Student: Which surface of the target does the binder cover?

Tutor: Mainly an exposed strand and the loop after it, on the LPS export ABC transporter periplasmic protein LptC from Catalimonadaceae. All structures and outcomes here are computed, with no laboratory measurement behind them.

Student: The target is: MTRWFYIWAFSIAAGLLWSCDDDSQSADTFKEYEGPVSETFNTEVLYSDSAQVRIKLQAQRQLQYESGDQDFPEGIYIEFFNEEGAKTTSIKANQGHYSKEENKYTATGNVVVKNLESGEKLETEVLHWERNKHSINTDRYVEIESEGGIFMGEGLEANEDFSSWEILEPTGDLLLN

The starting 72-residue minibinder is: QPLSYEEAKQRLIEFAREAREEEEGDDGNDPPNRYLQIVFDDDDDDEDVITVSNEELAERFEELYEQLFAQQ

Structure prediction before any mutation:
Amino acid sequence: MTRWFYIWAFSIAAGLLWSCDDDSQSADTFKEYEGPVSETFNTEVLYSDSAQVRIKLQAQRQLQYESGDQDFPEGIYIEFFNEEGAKTTSIKANQGHYSKEENKYTATGNVVVKNLESGEKLETEVLHWERNKHSINTDRYVEIESEGGIFMGEGLEANEDFSSWEILEPTGDLLLN
Amino acid sequence: QPLSYEEAKQRLIEFAREAREEEEGDDGNDPPNRYLQIVFDDDDDDEDVITVSNEELAERFEELYEQLFAQQ
Repeated sequence: MTRWFYIWAFSIAAGLLWSCDDDSQSADTFKEYEGPVSETFNTEVLYSDSAQVRIKLQAQRQLQYESGDQDFPEGIYIEFFNEEGAKTTSIKANQGHYSKEENKYTATGNVVVKNLESGEKLETEVLHWERNKHSINTDRYVEIESEGGIFMGEGLEANEDFSSWEILEPTGDLLLN
Repeated sequence: QPLSYEEAKQRLIEFAREAREEEEGDDGNDPPNRYLQIVFDDDDDDEDVITVSNEELAERFEELYEQLFAQQ
């Protein structure tokens, strides 16, 4: 098992055709290099658990950093699947960031979450997906369209399939269709 | 008769390693046209990661994945 980590590190070789700014690398001698070490396009990440794809992430452009962090400057689209292989939840945003240390994705800009089983839809500007906690959350303003009306407030906690959610500080009146 | 889950996973890991070697054996003038990453997110602490940067190889990997795990 430990040998697998070293093999993963060598997969960067496929990204050697990386065409970043030609001249910026020479300037790194005067401070720590903090820019990306790899850039890929038409990226798809599949998370497989127990012989099933449970999560599919798609991005047009992915930047990888030496820390293992990643950026998705041209958008991110994430799909969640149940044990029967049906899509349950999607997350779409204008930008994304992955923190390796926290194992956490942050979706930013016109974030839309859809529960495809209930038809509920959440909109916000920043959304975190903490993989180790199986949690979707934000401290930002949210709007949720549900069959009971439109729910609004500051902050949200939800599970990954968005079957359970709570607005932390509800604001305003409920708006019925 | 059918492969165990761990045997099927190792088969896929070996396929991806061989695919990367095949890609690196090309002259390297062809740009990557797709980046597929597969993370085996099992209960163990270790995450096994497979990367394929060629669309044809990614399709072959996905077909092999379905073939091996349809028997599970």

How do they meet?

Tutor: The binder's first strand, Tyr35 to Phe40, pairs with the target stretch from Asn42 to Ser48, while its second helix reaches target Ala51 and Val53.

Student: Would p.Ala58Arg tighten or loosen the predicted grip?

Tutor: Loosen it. Binder Ala58, in the second helix, has no steady target contact, yet with arginine the complex becomes uncertain. The long, charged side chain may fit poorly there.

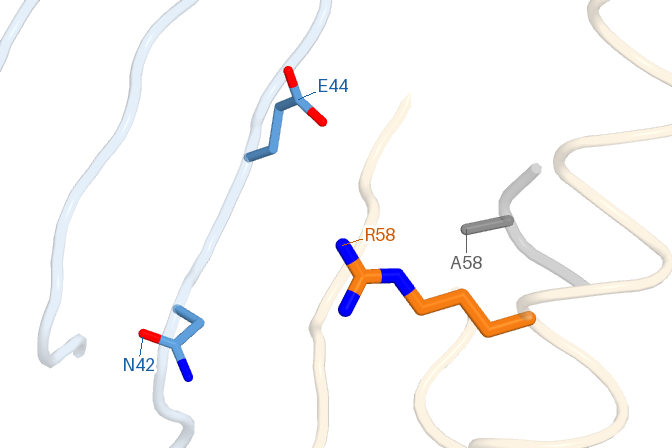
Mutation p.Ala58Arg near target Asn42 and Glu44, with the old side chain gray, the new one orange and target residues blue. Dashes in these pictures mark polar contacts in a single prediction; some don't hold up in repeat predictions, and the text doesn't count them.

Student: How does p.Ala70Gln affect the predicted affinity?

Tutor: It decreases. Ala70, late in the same helix, makes no lasting contact, and the variant has no reliable placement. The contacts don't explain why.

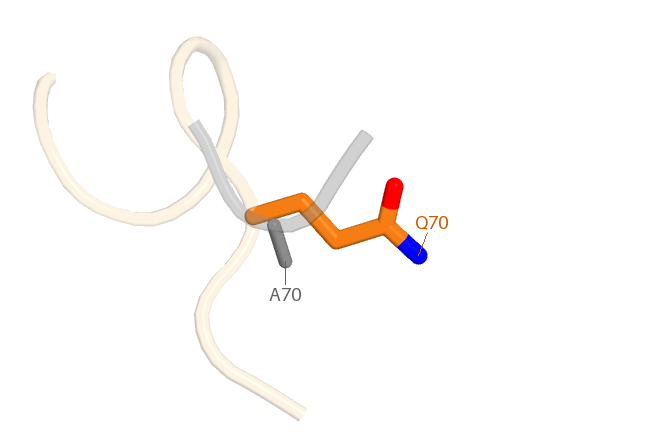
Mutation p.Ala70Gln, with no target residue near enough to draw.

Student: Does combining p.Leu36Ile, p.Gln37Leu and p.Glu47Asp gain or lose affinity?

Tutor: It loses a great deal, by prediction. Binder Leu36 rests against target Glu44 and Leu46, Gln37 pairs with their backbone, and the binder's loop residue Glu47 forms a salt bridge with target Arg131. No convincing complex remains, and no single mutation can be blamed.

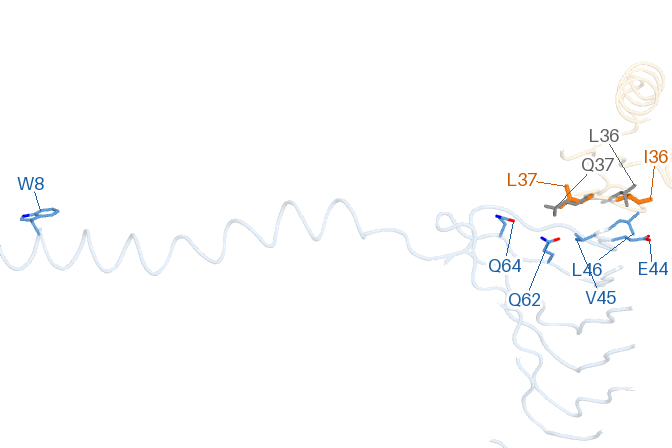
Mutations p.Gln37Leu and p.Leu36Ile beside target Glu44, Val45, Leu46 and Gln62.

Student: Would p.Tyr35Thr, p.Asp41Ile and p.Thr51Gln together bind less well than the start?

Tutor: No, they are predicted to bind better, and this variant becomes the current lead. Binder Thr35 keeps the tyrosine's backbone bonds and its packing against target Thr40 and Thr43. Loop residue Ile41 trades aspartate's salt bridge to target Arg131 for packing against Tyr47 and Asp49. Binder Gln51, in the second strand, newly grazes target Thr40, and binder Gln37 gains a hydrogen bond to target Gln62. Replacing an acid beside Asp49 with a hydrophobic group plausibly helps, but the credit is shared.

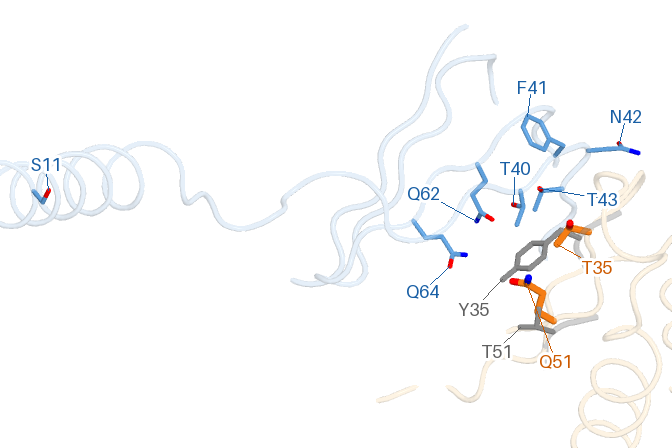
Mutations p.Tyr35Thr and p.Thr51Gln near target Thr40, Phe41, Asn42 and Thr43.

Student: Which way does the computed affinity move with p.Asp26Gly?

Tutor: Sharply downward. Binder Asp26 sits in a loop without steady target contact, yet glycine leaves the docking unresolved. Extra flexibility might unsettle the binder itself.

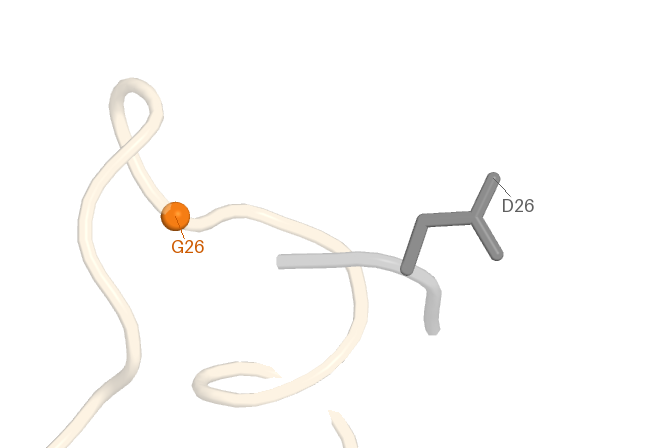
Mutation p.Asp26Gly, overlaid on the earlier design's pose, with no target residue in range.

Student: Is the prediction for p.Asn33Gly, p.Arg34Met and p.Phe69Trp together better, worse or a tie?

Tutor: Far worse, with no dependable binding arrangement. Binder loop residues Asn33 and Arg34 offer a backbone hydrogen bond to target Asn42 and a salt bridge to Glu44, while helix residue Phe69 leans on target Ala51. Methionine cannot form that bridge, and tryptophan may be too bulky, but the effects are entangled.

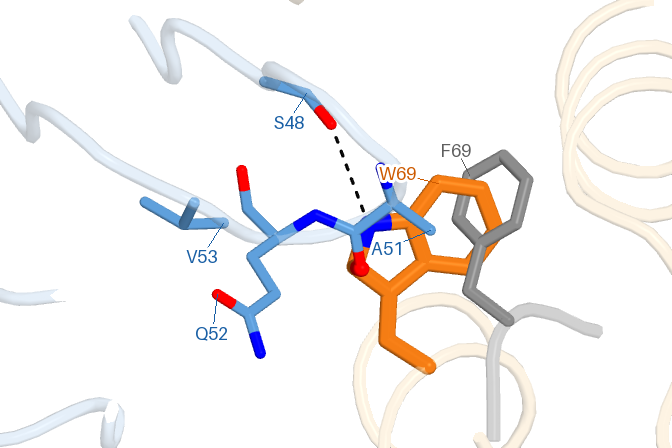
Mutation p.Phe69Trp beside target Ser48, Ala51, Gln52 and Val53.

Student: Would p.Gln72Glu tighten or loosen the modelled grip?

Tutor: Loosen it greatly. The binder's last residue touches target Ala51, and with glutamate the whole placement is in doubt. Added negative charge may be unwelcome near a loop carrying target Asp49.

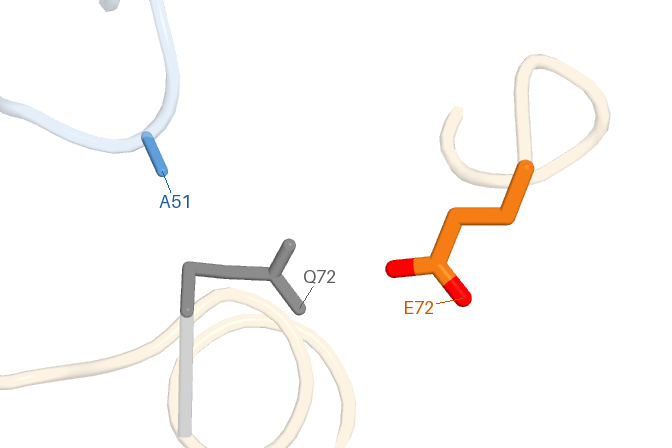
Mutation p.Gln72Glu, overlaid on the earlier design's pose, beside target Ala51.

Student: What does p.Ala70Gln do to the current lead's predicted affinity?

Tutor: Nothing discernible. Neither side chain holds the target, though binder Asp42 slips from target Asp49. The earlier penalty apparently depends on the surrounding sequence.

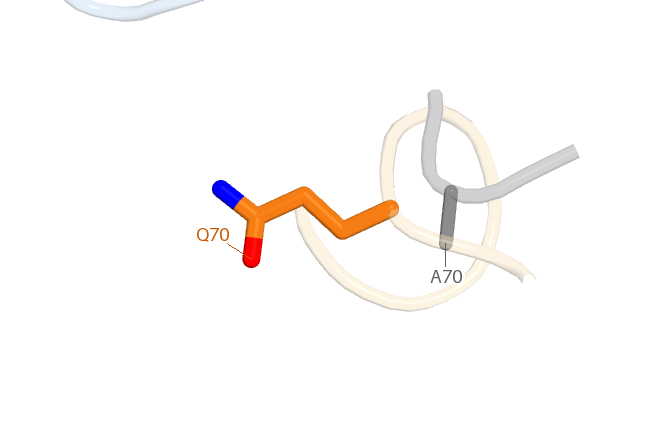
Mutation p.Ala70Gln, with no target residue close enough to show.

Student: Does combining p.Val39Thr, p.Ile41Leu and p.Phe69Gln gain or lose affinity?

Tutor: It loses heavily in the prediction. Binder Thr39 preserves valine's backbone bonds and contact with target Tyr47, and Leu41 shifts its packing from target Asp49 to Ser48. Gln69 only brushes target Ala51, where phenylalanine sat snugly, and binder Tyr65 stops packing against target Ser48. Weaker helix packing is a possible cause, though nothing isolates it.

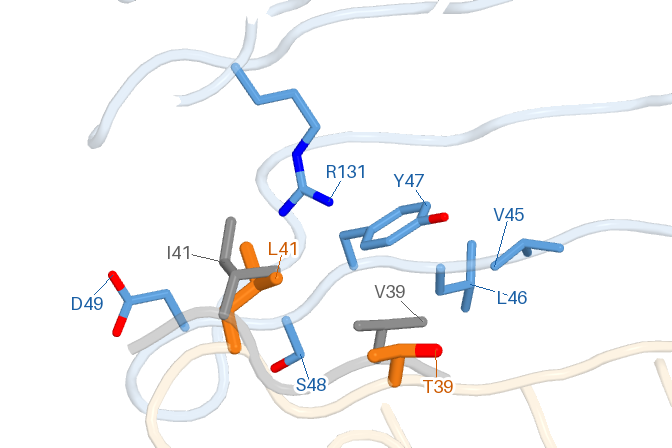
Mutations p.Ile41Leu and p.Val39Thr near target Tyr47, Ser48, Asp49 and Arg131.

Student: Would p.Glu62Gln bind less well than the current lead?

Tutor: No, about as well, by prediction. Binder Glu62, in the second helix, lies near the like charge of target Glu44. Glutamine removes that charge but makes only glancing contact, so neutrality alone seems insufficient.

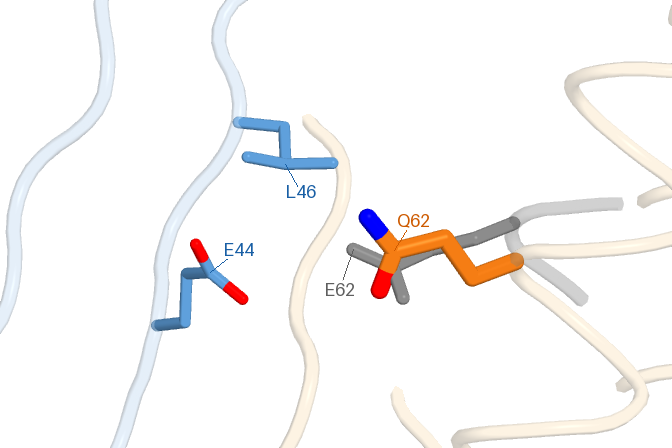
Mutation p.Glu62Gln beside target Glu44 and Leu46.

Student: Where does the expected affinity go with p.Ile41Tyr, p.Tyr65Gln and p.Phe69Ile?

Tutor: Steeply downward, and no trustworthy complex emerges. Binder Tyr65 hydrogen-bonds to target Ser48 and packs against it and Val53. Losing both helix rings while enlarging Ile41, beside target Tyr47, probably disrupts this end of the interface.

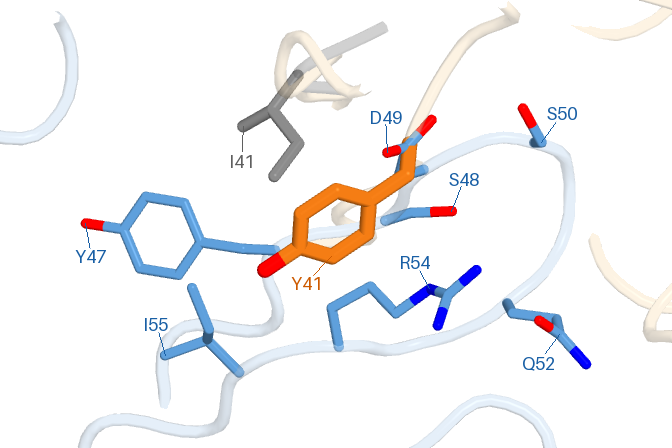
Mutation p.Ile41Tyr, overlaid on the earlier design's pose, near target Tyr47, Ser48, Asp49 and Ser50.

Student: Better, worse or a tie for p.Arg34Trp, p.Val39Pro and p.Ile41Thr together?

Tutor: Far worse, as modelled, with the binder's position unclear. Tryptophan cannot bridge to target Glu44, and threonine offers target Tyr47 less hydrophobic surface. Proline lacks the amide hydrogen that binder Val39 uses in pairing with the target strand. Any of these could contribute.

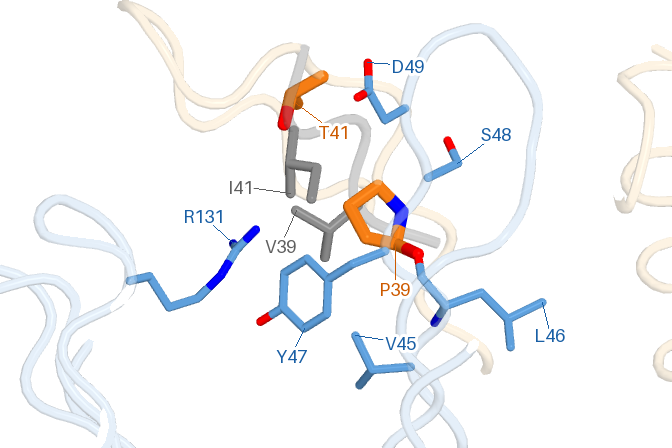
Mutations p.Val39Pro and p.Ile41Thr near target Leu46, Tyr47, Ser48 and Asp49.

Student: Would p.Glu62Phe tighten or loosen the predicted grip?

Tutor: Tighten it, so it joins the current lead. Instead of placing an acid near target Glu44, the binder lays a ring against target Leu46, and its Tyr65 regains a hydrogen bond to the target's Val53 backbone. Since glutamine makes no difference here, the benefit likely comes from hydrophobic packing.

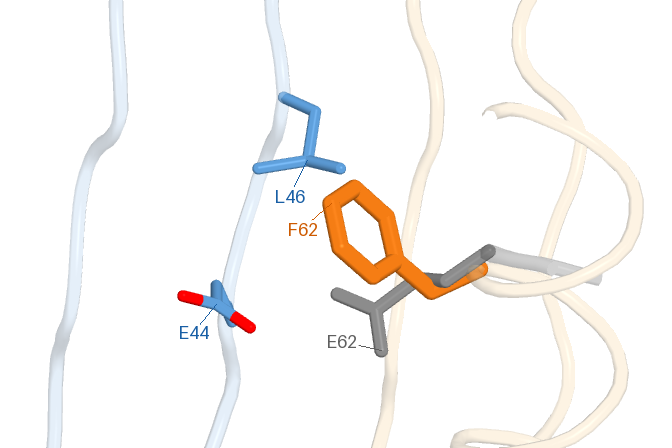
Mutation p.Glu62Phe beside target Glu44 and Leu46.

Student: How does p.Phe61Leu affect the computed affinity?

Tutor: It increases, and this mutation is kept too. Neither side chain at this helix position steadily touches the target. Binder Glu47 recovers its salt bridge to target Arg131, while Tyr65's bond to target Val53 goes again. The effect seems indirect, perhaps through repacking within the binder.

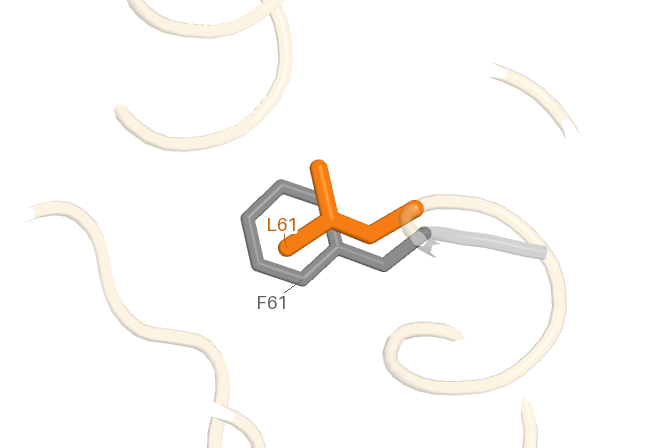
Mutation p.Phe61Leu, with no target residue within drawing range.

Student: Does p.Ile38His gain or lose affinity?

Tutor: It suffers a large predicted loss. Ile38, midway along the binder's pairing strand, nestles against target Leu46, whereas histidine yields no credible docking. A polar ring probably suits that greasy patch poorly.

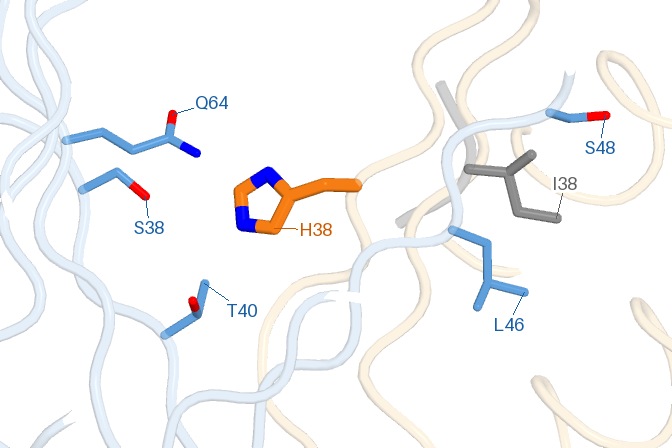
Mutation p.Ile38His, overlaid on the earlier design's pose, near target Thr40, Leu46 and Ser48.

Student: Would p.Ala70Gln now bind less well than the current lead?

Tutor: No, it is expected to bind about as well. The position still has no steady partner, and binder Gln72 leaves target Ala51 without apparent cost.

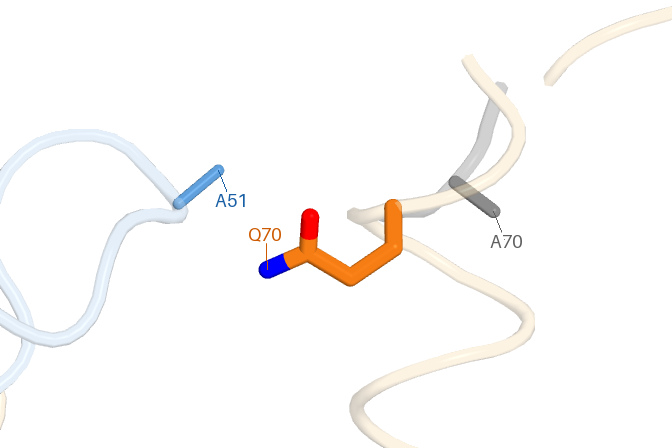
Mutation p.Ala70Gln near target Ala51.

Student: Which way does the predicted affinity move with p.Asp48Glu?

Tutor: It stays put. This residue in the binder's second strand keeps its charge and makes no lasting target contact at either length.

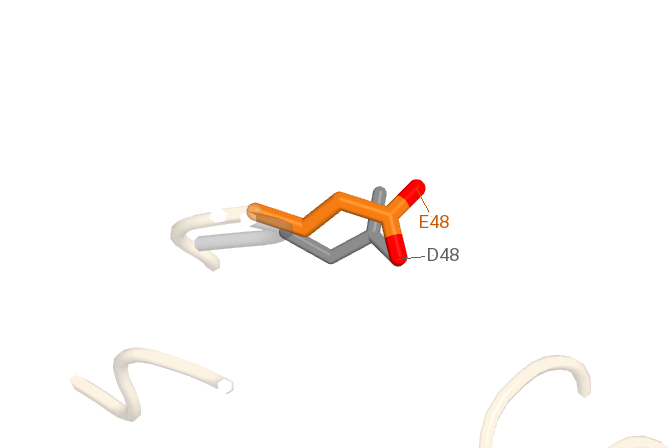
Mutation p.Asp48Glu, with no target residue near enough to appear.

Student: Better, worse or a tie for p.Val39Thr alone?

Tutor: A predicted tie. Similar in shape to valine, threonine keeps the backbone bonds to target Leu46 and Ser48 and the packing against Tyr47, although binder Gln37 loses its bond to target Gln62. This suggests that the earlier trial containing it suffers mainly from p.Ile41Leu, p.Phe69Gln or both.

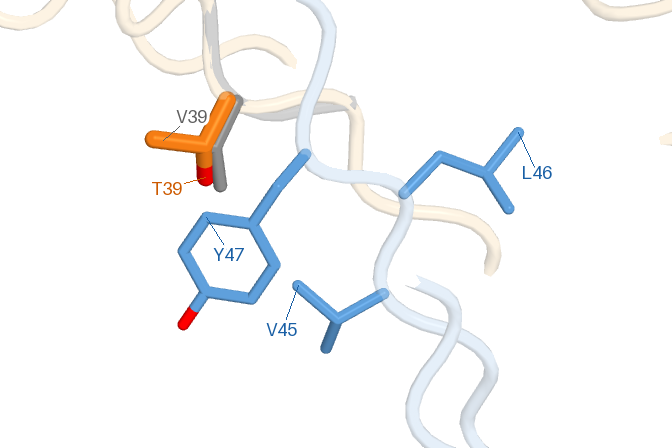
Mutation p.Val39Thr beside target Val45, Leu46 and Tyr47.

Student: Which design comes out best?

Tutor: The one carrying p.Tyr35Thr, p.Asp41Ile, p.Thr51Gln, p.Phe61Leu and p.Glu62Phe, confidently placed and predicted to bind far better than the start: QPLSYEEAKQRLIEFAREAREEEEGDDGNDPPNRTLQIVFIDDDDDEDVIQVSNEELAERLFELYEQLFAQQ

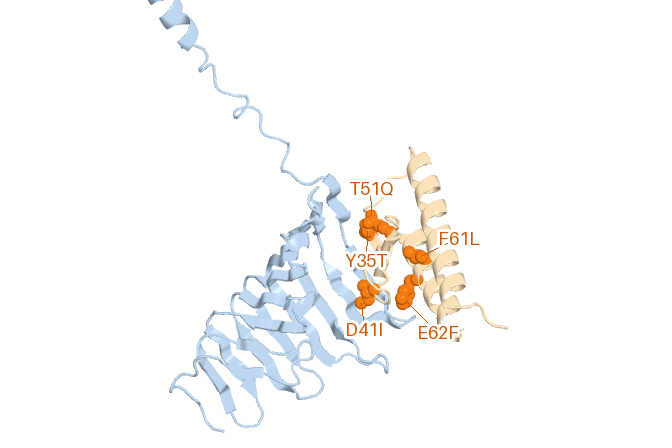
The final complex, with the target pale blue, the binder pale orange and side chains differing from the start as orange spheres.

Student: What does this target want from a binder?

Tutor: The predictions favor backbone pairing from binder positions 35 to 41 along the target's exposed strand, with target Leu46 covered by hydrophobic Leu36, Ile38 and Phe62. Valine or threonine at 39, followed by Ile41, suits target Tyr47. The best design also retains aromatic Tyr65 and Phe69 against target Ser48, Val53 and Ala51, and salt bridges from Arg34 to target Glu44 and from Glu47 to target Arg131, though none of these is tested alone. Away from the interface, leucine is favored over phenylalanine at binder position 61.

They disfavor histidine at binder position 38, glycine at 26, arginine at 58 and glutamate at 72. Proline in the pairing strand and loss of the helix's contacting rings also look risky, on evidence from combined mutations only.